The target is a YtkA-like domain-containing protein from a Gemmatimonadales bacterium.

Target sequence: MASFTRRRLLACGLLLLLPALSIPGCRGEAPSDDLPVRVAVSVAPTPPIVGPNRLVLDITDDQGAELEAAAVRIEGTMTHAGMVPVFDTATHQGGGRWVVPEFDFTMGGEWILIIQVELPDGREATRRHELNVVGRGAAGGAGGAR

Starting antibody Fv, with heavy (HC) and light (LC) chains each numbered sequentially: VH: EVQLVESGGGLVQPGKSLKLSCEASGFSISTSQLHWVRQAPGRGLESVAYIYDILDEIKYADAVKGRFTVSRDNAKNLLFLQMNILKSEDTAMYYCARRNWDRAYWGQGTMVTVSS VL: DIQMTQSPSSLPASLGDRVTINCQASQDISKALNWYQQKPGKAPKLLIYYTDKLEDGVPSRFSGSGSGRDSSFTISSLESEDIGSYYCQQFGYNPATFGPGTKLEIK

Modelled complex:
């Protein structure tokens, strides 16, 4: 269980022993929902394609330590209106790593993944991740596929 | 734990205004999909307003467009419904709800009665 | 907005009956559909999410199926505590919209 109240001010204290040195990074703020949760998203294949893709979500606190969530939920939608969002729940692999084995990108284009991380105490953090999905049936894609 | 608590309902005369509040805990309203849903006595559920800031979306039911406004105070984690030019057909229990695809969170509702 | 219909509007049934409620959307919503139970004077309670997934703590006699425009909700063996109103809700398009409801009554 990761501590929500843990702030990375310790590095600032050590560096203040150096004359005239100011470390702006030590003044980092919590994310907009005030939880120290970071989500790194990896997708296979690279680039992502229309159809099932493997999503890997690595969840860390603001110090880079693995953060073991209670649940991870994904909503995928596009920047254009008129698409039914794709919803899925990730499977815990251990530590901070979560996987959606077959997340279905239903169209090519610009996607937004909205990732909701539930902490063991029931609080929830939400993160936005943008990516491009290579469409099938585009001129280049159609020539390459069949 | 996720909770939603509505307040601000009451008896008001037609043409007057009322402001409802929803206090959220356990999550941030600034990154959540939030709904006002109403139910007139003996009737079904009706969506009133929807806000989802992460997608920059706000929408209203046709029956309330131009009269109702949703807003929020992110620092206090409060969602509001400003109801202007109230009509008798606005009489209903008003619920604040949060949608996750695999879970739903509803408050217990606050009753609004619009009557002479 | 997506128009939702439900049938039947009223469903009298006996204890132990298998009951089915149908829901239709005005366009394809894939599996983005929930089923709620509502008791008089209470907020709606989520039973089935994403067409066919059972919410935690909900008895296994409840189930859902469907895709596209058509979905159904089933109680395999009706119990007295199942009296109430049932609503489908689509959430594939915003605003989310509800079916008109089905009132389930014990004969």
């Amino acid at each position: 269980m990761a501590s929500f109240t843990r702030r990375r001010l310790l590095a600032c204290g050590l560096l203040l022993l150096l004359p005239a040195l100011s470390i702006p990074g030590c003044r980092g703020e919590a994310p907009s929902d005030d939880l120290p949760v970071r989500v790194a998203v990896s997708v296979a294949p690279t680039p992502p394609i229309v159809g099932p893709n493997r999503l890997v979500l690595d969840i860390t606190d603001d110090q880079g330590a693995e953060l073991e969530a209670a649940a991870v939920r994904i909503e995928g939608t596009m920047t254009h209106a008129g698409m039914v969002p794709v919803f899925d729940t990730a499977t815990h692999q251990g530590g901070g790593r979560w996987v959606v084995p077959e997340f279905d990108f239903t169209m090519g284009g610009e996607w937004i993944l909205i990732i909701q991380v539930e902490l063991p105490d029931g609080r929830e953090a939400t993160r936005r991740h943008e990516l491009n999905v290579v469409g099938r049936g585009a001129a280049g894609g159609a020539g390459g596929a069949r | 734990e996720v909770q939603l608590v509505e307040s601000g309902g009451g008896l008001v005369q037609p043409g007057k205004s009322l402001k409802l509040s929803c206090e959220a805990s356990g999550f941030s309203i600034s990154t959540s999909q939030l709904h006002w849903v109403r139910q007139a006595p003996g009737r079904g559920l009706e969506s009133v307003a929807y806000i989802y800031d992460i997608l920059d979306e706000i929408k209203y039911a046709d029956a309330v467009k131009g009269r109702f406004t949703v807003s929020r105070d992110n620092a206090k984690n409060l969602l509001f419904l400003q109801m202007n030019i109230l009509k008798s057909e606005d009489t209903a229990m008003y619920y604040c709800a949060r949608r996750n695809w695999d879970r739903a969170y509803w408050g217990q509702g606050t009753m609004v009665t619009v009557s002479s | 907005d997506i128009q939702m219909t439900q049938s039947p509007s009223s469903l009298p049934a006996s204890l132990g009956d298998r009951v089915t409620i149908n829901c239709q959307a005005s366009q394809d919503i894939s599996k983005a559909l929930n089923w709620y139970q509502q008791k008089p004077g209470k907020a709606p309670k989520l039973l089935i999410y994403y067409t066919d997934k059972l919410e935690d703590g909900v008895p296994s006699r409840f189930s859902g199926s469907g895709s596209g425009r058509d979905s159904s909700f089933t109680i395999s063996s009706l119990e007295s505590e199942d009296i109430g109103s049932y609503y489908c809700q689509q959430f594939g398009y915003n605003p989310a919209t509800f079916g008109p409801g089905t009132k389930l009554e014990i004969k």

All structures and binding outcomes here are computed predictions, not laboratory measurements.

## Candidate 1: HC Arg99Leu

Q: HC Arg99, in CDR-H3, has no steady target contact. Should Arg99Leu be considered a gain-of-binding substitution?

A: Yes, a large gain is predicted, and this becomes the reference, the design to beat. Leu99 makes no steady contact either, but HC Arg103 gains a hydrogen bond to target Gln116 and a salt bridge with Glu124. Removing a nearby positive charge may help Arg103 settle there.

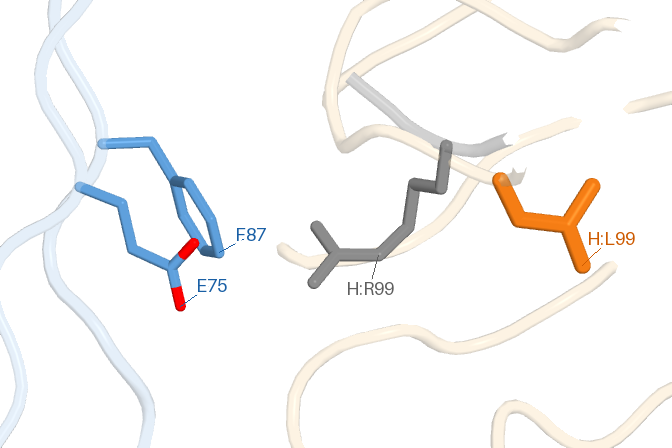
HC Arg99Leu near target Glu75 and Phe87, with the old side chain gray, the new one orange and target residues blue. Only one of the repeated predictions is pictured each time, with dashes for its possible hydrogen bonds; only those that persist from model to model count as bonds in the text.

## Candidate 2: HC Tyr52Arg

Q: HC Tyr52, in CDR-H2, packs against target Ile114. How does Tyr52Arg fare against the reference?

A: It fares better in the prediction and becomes the reference. Arg52 forms a salt bridge with target Glu75, while HC Ile54 gains packing against target Arg128. Pairing with the acid probably repays the lost aromatic contact.

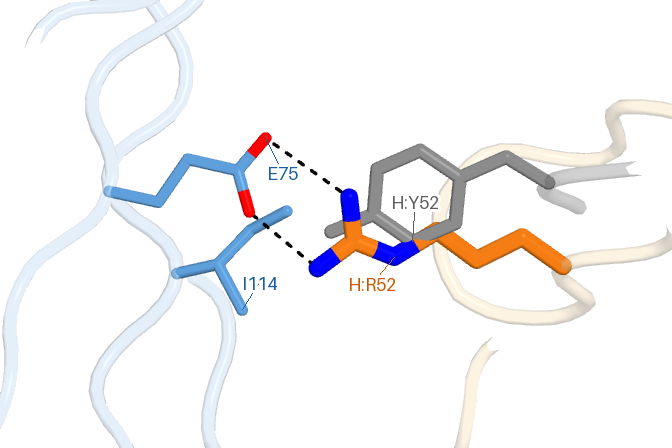
HC Tyr52Arg with target Glu75 and Ile114.

## Candidate 3: HC Asp53Trp

Q: HC Asp53, in CDR-H2, grazes target Pro31. Is Asp53Trp likely to gain or lose affinity?

A: It is predicted to lose affinity. Trp53 finds no steady partner, HC Ser30 and Thr31 let go of target Ser32, and HC Leu55 leaves target Thr77. The bulky ring may disturb its neighbors while adding nothing.

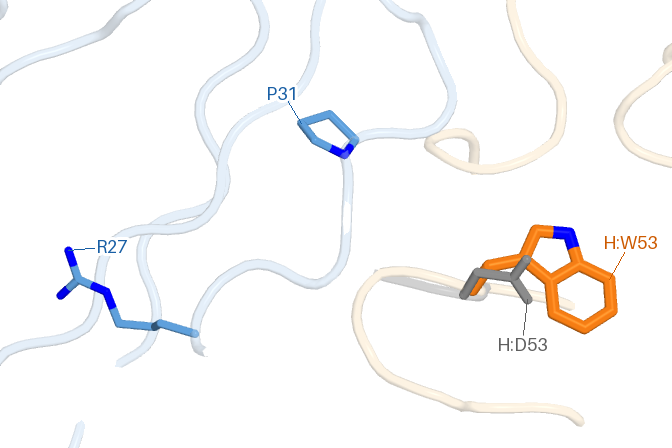
HC Asp53Trp with target Arg27 and Pro31.

## Candidate 4: HC Asp102Gly

Q: HC Asp102, in CDR-H3, forms a salt bridge with target Arg73. Is Asp102Gly worth making?

A: Probably not; binding is predicted to fall. Gly102 only brushes target Phe87, and the pose shifts. HC Trp101 gains contacts with target Arg73 and Ile74, but HC Arg103 loses Arg73 and Gln116. The acid probably both anchors the loop and offsets the repulsion between those arginines.

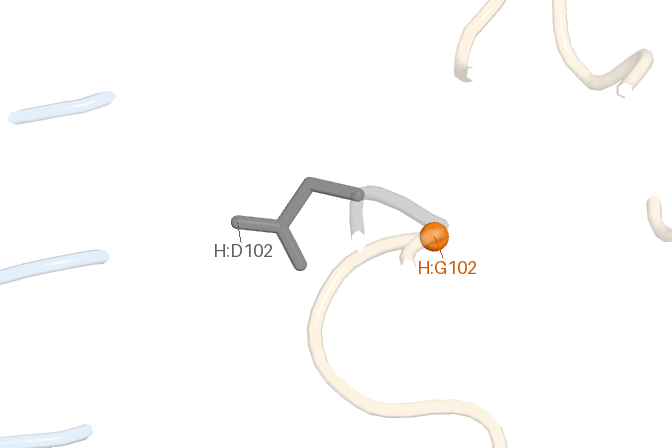
HC Asp102Gly, with the old binder laid onto the new pose.

## Candidate 5: LC Asp28Glu

Q: LC Asp28, in CDR-L1, lies in glancing contact with target Val84. Does Asp28Glu leave binding increased, decreased or unchanged?

A: Essentially unchanged, the prediction says, so the reference stays. Glu28 touches Val84 just as lightly. A longer acid with the same charge seems to matter little at this edge.

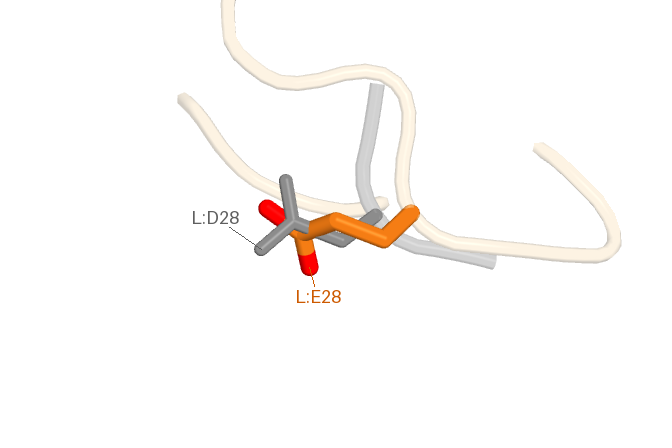
Close-up of LC Asp28Glu.

## Candidate 6: HC Trp101Val

Q: HC Trp101, in CDR-H3, lies against target Phe87, Asp88 and Thr89. Does Trp101Val count as a gain-of-binding substitution?

A: No, a large loss is predicted. Val101 reaches only Phe87, and HC Arg103 loses target Arg73, Gln116 and Glu124. New packing by HC Asp102 and LC Tyr49 does not compensate. Valine is probably too small to cover the strand and brace the loop.

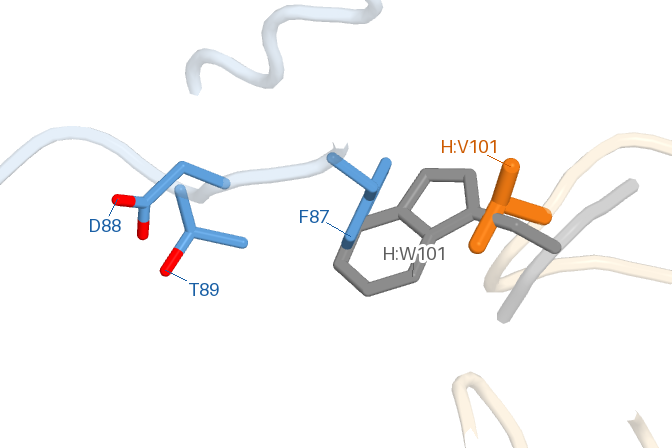
HC Trp101Val with target Phe87, Asp88 and Thr89.

## Candidate 7: HC Asp53Asn, LC Ala32Thr, LC Tyr50Gln

Q: HC Asp53 grazes target Pro31, and LC Ala32, in CDR-L1, grazes Val84. LC Tyr50, in CDR-L2, packs against target Phe87 and hydrogen-bonds to its backbone. How do Asp53Asn, Ala32Thr and Tyr50Gln fare together?

A: Far worse than the reference, by prediction. Asn53 has no steady contact, Thr32 packs against target Val84 and Phe87, and Gln50 hardly reaches Phe87. Losing the tyrosine's ring and hydrogen bond is a plausible cause, though no substitution is isolated here.

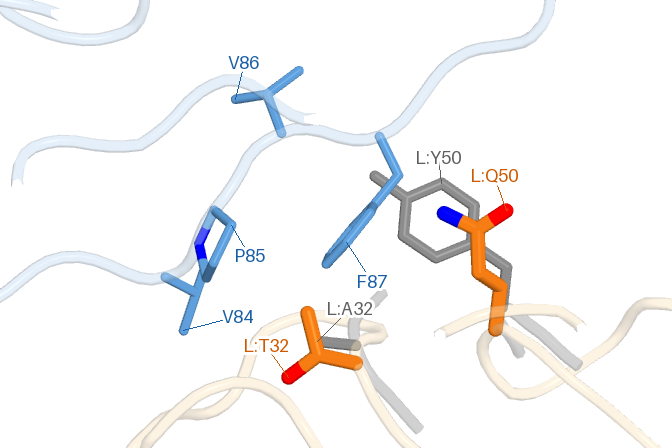
LC Ala32Thr and Tyr50Gln with target Val84 through Phe87.

## Candidate 8: HC Ile54Gly, Leu55Phe, Asp56Gly

Q: In CDR-H2, HC Ile54 packs against target Ile114 and Arg128, and its backbone hydrogen-bonds to Arg128. HC Leu55 covers target Thr77, Ile112 and Ile114, while HC Asp56 has no steady partner. Are Ile54Gly, Leu55Phe and Asp56Gly likely to gain or lose affinity?

A: A loss is predicted. Gly54 only skims Arg128, Phe55 keeps just Ile114, and Gly56 stays unengaged. The pose shifts, and HC Arg103 trades target Gln116 for a salt bridge with Glu118. Thinner hydrophobic packing and a floppier loop may both contribute.

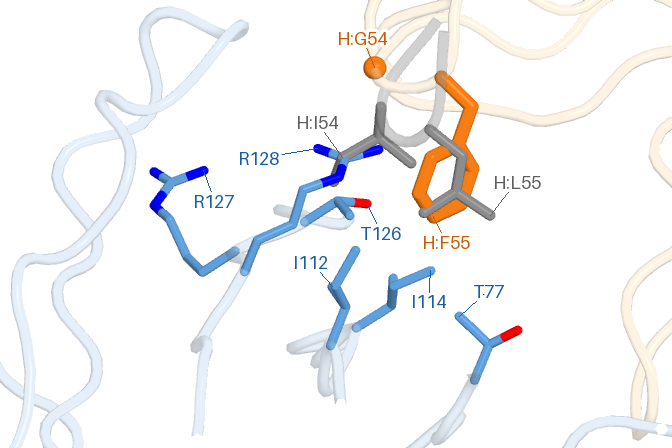
HC Ile54Gly and Leu55Phe with target Thr77, Ile112, Ile114 and Arg128.

## Candidate 9: LC Ala32Arg

Q: LC Ala32 makes only light contact with target Val84. Is Ala32Arg worth it?

A: Probably not, as weaker binding is predicted. Arg32 packs against Val84 and hydrogen-bonds to the backbone of target Pro85, so the contacts do not explain the loss. Perhaps a long, charged side chain is costly beside this nonpolar stretch.

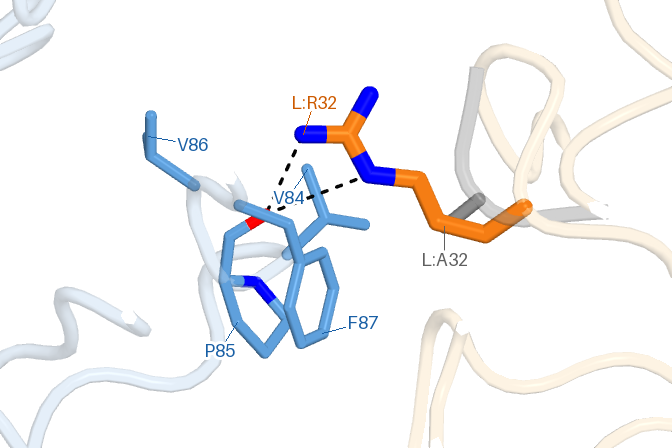
LC Ala32Arg with target Val84 through Phe87.

## Candidate 10: HC Thr31Ser

Q: HC Thr31, in CDR-H1, rests against target Ser32 and Thr126. Is the effect of Thr31Ser an increase, a decrease or no change?

A: No real change in binding is predicted, and the reference stands. Ser31 packs against target Ser32 and Asp33, and its backbone hydrogen-bonds to Thr126. HC Ile54 gains target Arg127 while HC Leu55 loses Thr77. These small exchanges appear to cancel.

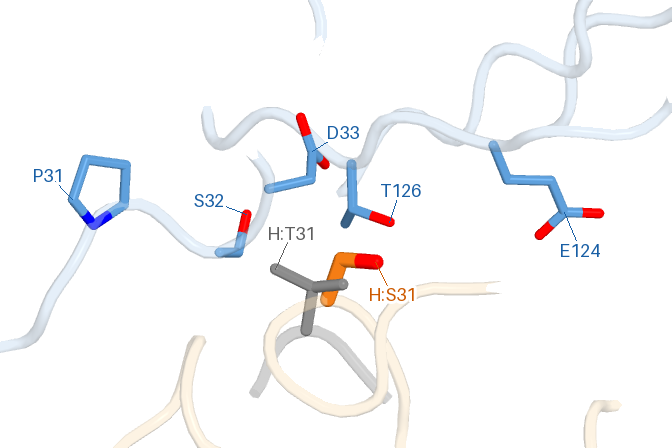
HC Thr31Ser with target Ser32, Asp33 and Thr126.

## Candidate 11: LC Gly92Arg

Q: LC Gly92, in CDR-L3, lightly touches target Met83, Val84 and Pro85. Should Gly92Arg be considered a gain-of-binding substitution?

A: No, predicted binding drops sharply. Arg92 packs against Val84, but the pose shifts. The HC gains contacts with target Asp121 and Glu124 while losing Ser32 and Ile112. Glycine probably allows a close approach that a long side chain obstructs.

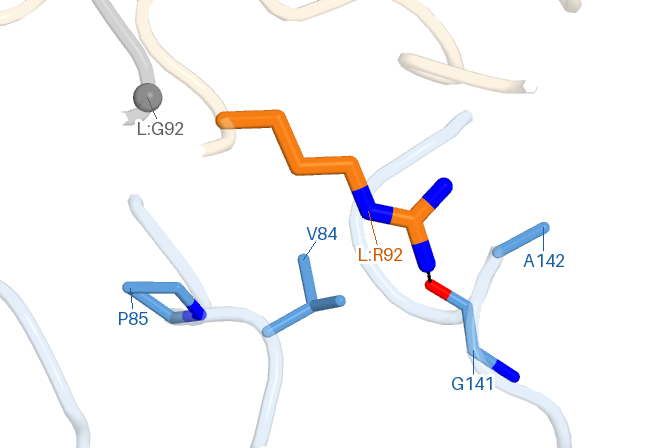
LC Gly92Arg with target Val84, Pro85, Gly141 and Ala142.

## Candidate 12: LC Gly92Tyr

Q: Take the same LC Gly92, beside target Met83 through Pro85. How does Gly92Tyr compare with the reference?

A: It is predicted to fare far worse. Tyr92 packs against target Val84, LC Tyr93 loses that contact, and HC Leu55 leaves target Thr77 as the pose shifts. Since a neutral side chain also hurts, bulk or the loss of glycine's backbone freedom is a likelier cause than charge.

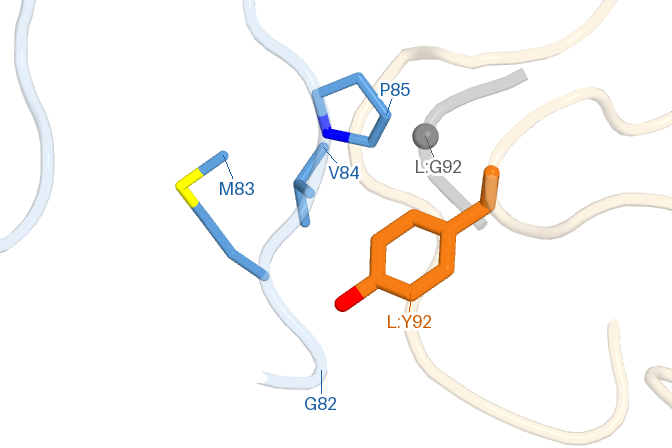
LC Gly92Tyr with target Gly82 through Pro85.

## Candidate 13: HC Trp101Phe

Q: HC Trp101 spans target Phe87 through Thr89. Is Trp101Phe likely to gain or lose affinity?

A: The prediction is a loss, though a milder one than with valine. Phe101 packs against target Arg73, Phe87 and Asp88 but misses Thr89. The pose shifts, and HC Arg103 loses Arg73 and Gln116. A phenyl ring seems to replace only part of the indole's surface.

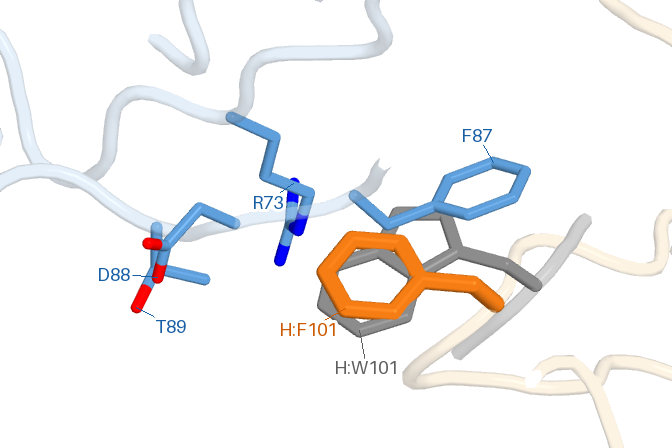
HC Trp101Phe with target Arg73, Phe87, Asp88 and Thr89.

## Candidate 14: LC Ala32Asn, Thr51Ala, Asn94Gln

Q: LC Ala32 brushes target Val84, while LC Thr51 in CDR-L2 and Asn94 in CDR-L3 have no steady contacts. Are Ala32Asn, Thr51Ala and Asn94Gln worth making?

A: Probably, yes. A gain in binding is predicted, and all three enter the reference. Asn32 hydrogen-bonds to the backbone of target Pro85, while Ala51 and Gln94 remain unengaged, and HC Thr31 leaves target Ser32. Arginine made the same bond and scored a predicted loss, so a compact, neutral donor may suit the site better. Credit still belongs to the set.

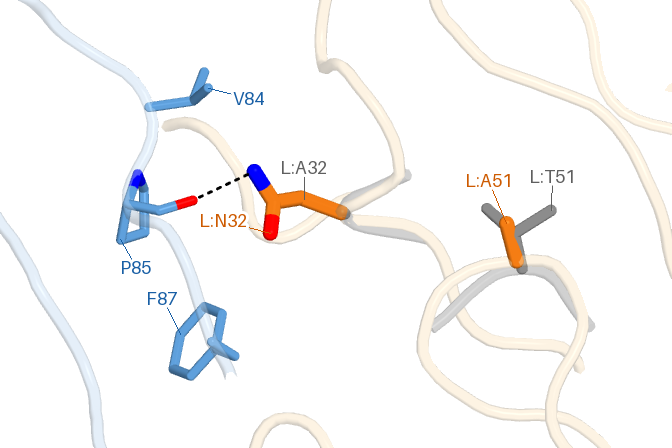
LC Ala32Asn and Thr51Ala with target Val84, Pro85 and Phe87.

## Candidate 15: HC Arg98Gly, LC Ser30Ala, LC Asn32Tyr

Q: HC Arg98, in CDR-H3, forms a salt bridge with target Glu124. LC Ser30, in CDR-L1, grazes target Val84, and LC Asn32 bonds to the Pro85 backbone. Do Arg98Gly, Ser30Ala and Asn32Tyr leave binding increased, decreased or unchanged?

A: Greatly decreased, according to the prediction. Gly98 and Ala30 have no steady contacts. Tyr32 keeps the Pro85 bond and packs against target Val84 and Phe87, but LC Tyr50 loses Phe87. The pose shifts, bringing HC Gly26 and Tyr105 to target Glu124. The missing salt bridge and crowding near Phe87 could each be responsible.

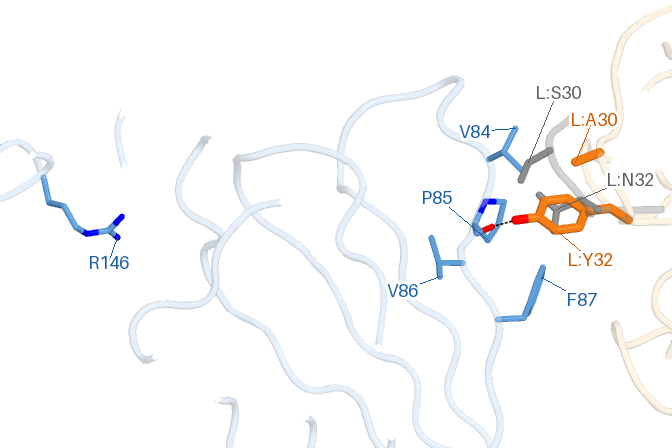
LC Ser30Ala and Asn32Tyr with target Val84 through Phe87.

## Candidate 16: HC Trp101Ala, HC Asp102Trp, LC Asn32Gln

Q: HC Trp101 covers target Phe87 through Thr89, HC Asp102 pairs with target Arg73, and LC Asn32 bonds to target Pro85. Do Trp101Ala, Asp102Trp and Asn32Gln make a gain-of-binding variant?

A: No, much weaker binding is predicted. Ala101 keeps only Phe87, and Trp102 packs against target Arg73, Ile74 and Phe87 without a salt bridge. Gln32 keeps the Pro85 bond and adds packing, but HC Arg103 and LC Tyr50 lose their hydrogen bonds to the target. The loss fits the single substitutions at 101 and 102, though the blame cannot be divided.

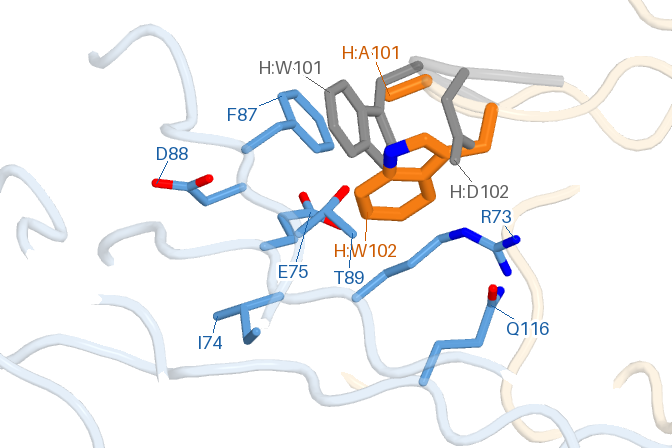
HC Trp101Ala and Asp102Trp with target Arg73, Ile74 and Phe87 through Thr89.

## Candidate 17: HC Trp101His

Q: HC Trp101 still rests on target Phe87, Asp88 and Thr89. How does Trp101His fare against the reference?

A: Far worse, in the prediction. His101 holds only Phe87, HC Arg103 stops packing against target Arg73, and LC Tyr50 loses its bond to the Phe87 backbone. A small, polar ring apparently covers too little of the strand.

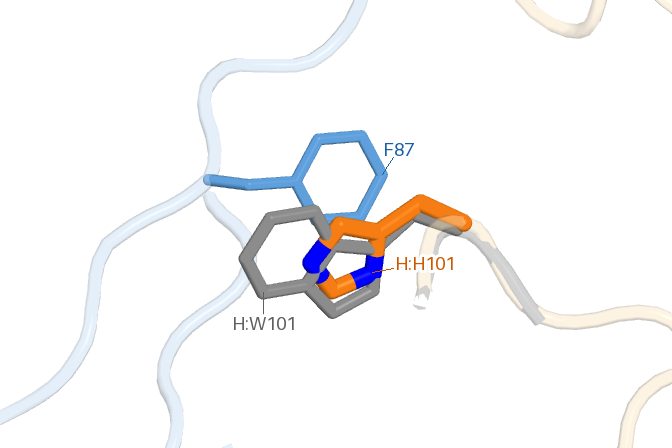
HC Trp101His with target Phe87, the old binder laid onto the new pose.

## What the target wants

The best design is candidate 14, carrying HC Tyr52Arg and Arg99Leu with LC Ala32Asn, Thr51Ala and Asn94Gln. It is predicted to bind far better than the start, with a confidently modelled interface.

Final sequence: VH: EVQLVESGGGLVQPGKSLKLSCEASGFSISTSQLHWVRQAPGRGLESVAYIRDILDEIKYADAVKGRFTVSRDNAKNLLFLQMNILKSEDTAMYYCARLNWDRAYWGQGTMVTVSS VL: DIQMTQSPSSLPASLGDRVTINCQASQDISKNLNWYQQKPGKAPKLLIYYADKLEDGVPSRFSGSGSGRDSSFTISSLESEDIGSYYCQQFGYQPATFGPGTKLEIK

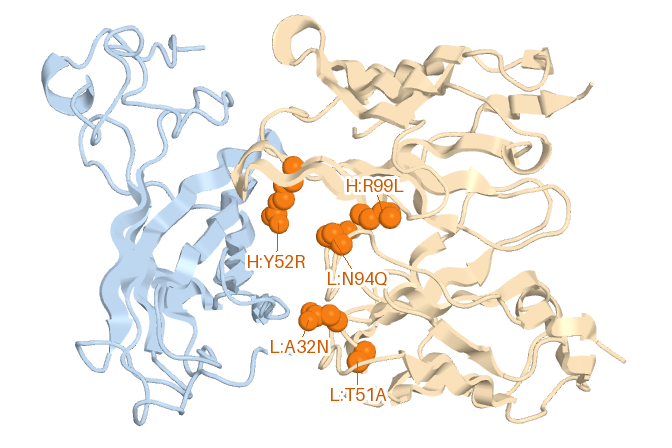
The final complex, with the target pale blue, the binder pale orange and side chains that differ from the start as orange spheres.

The predictions favor aromatic cover of target Phe87 by HC Trp101, LC Tyr50 and LC Phe91, with tryptophan beating every replacement tried at 101. They also favor complementary charges: HC Arg52 for target Glu75, HC Asp102 for Arg73, and HC Arg98 and Arg103 for Glu124, with Arg103 also bonding to Gln116. Leucine is preferred to arginine at HC 99, apparently through an indirect effect.

Aliphatic HC Ile54 and Leu55 cover the target patch around Ile114, and compact LC Asn32 meets the Pro85 backbone, though the evidence for these comes from combined substitutions. HC 31 and LC 28 tolerate conservative swaps.

The predictions argue against large side chains at LC 92, arginine at LC 32, tryptophan at HC 53, a smaller residue at HC 101 and removal of the acid at HC 102. Added contacts often fail to raise predicted binding, especially when established ones are lost.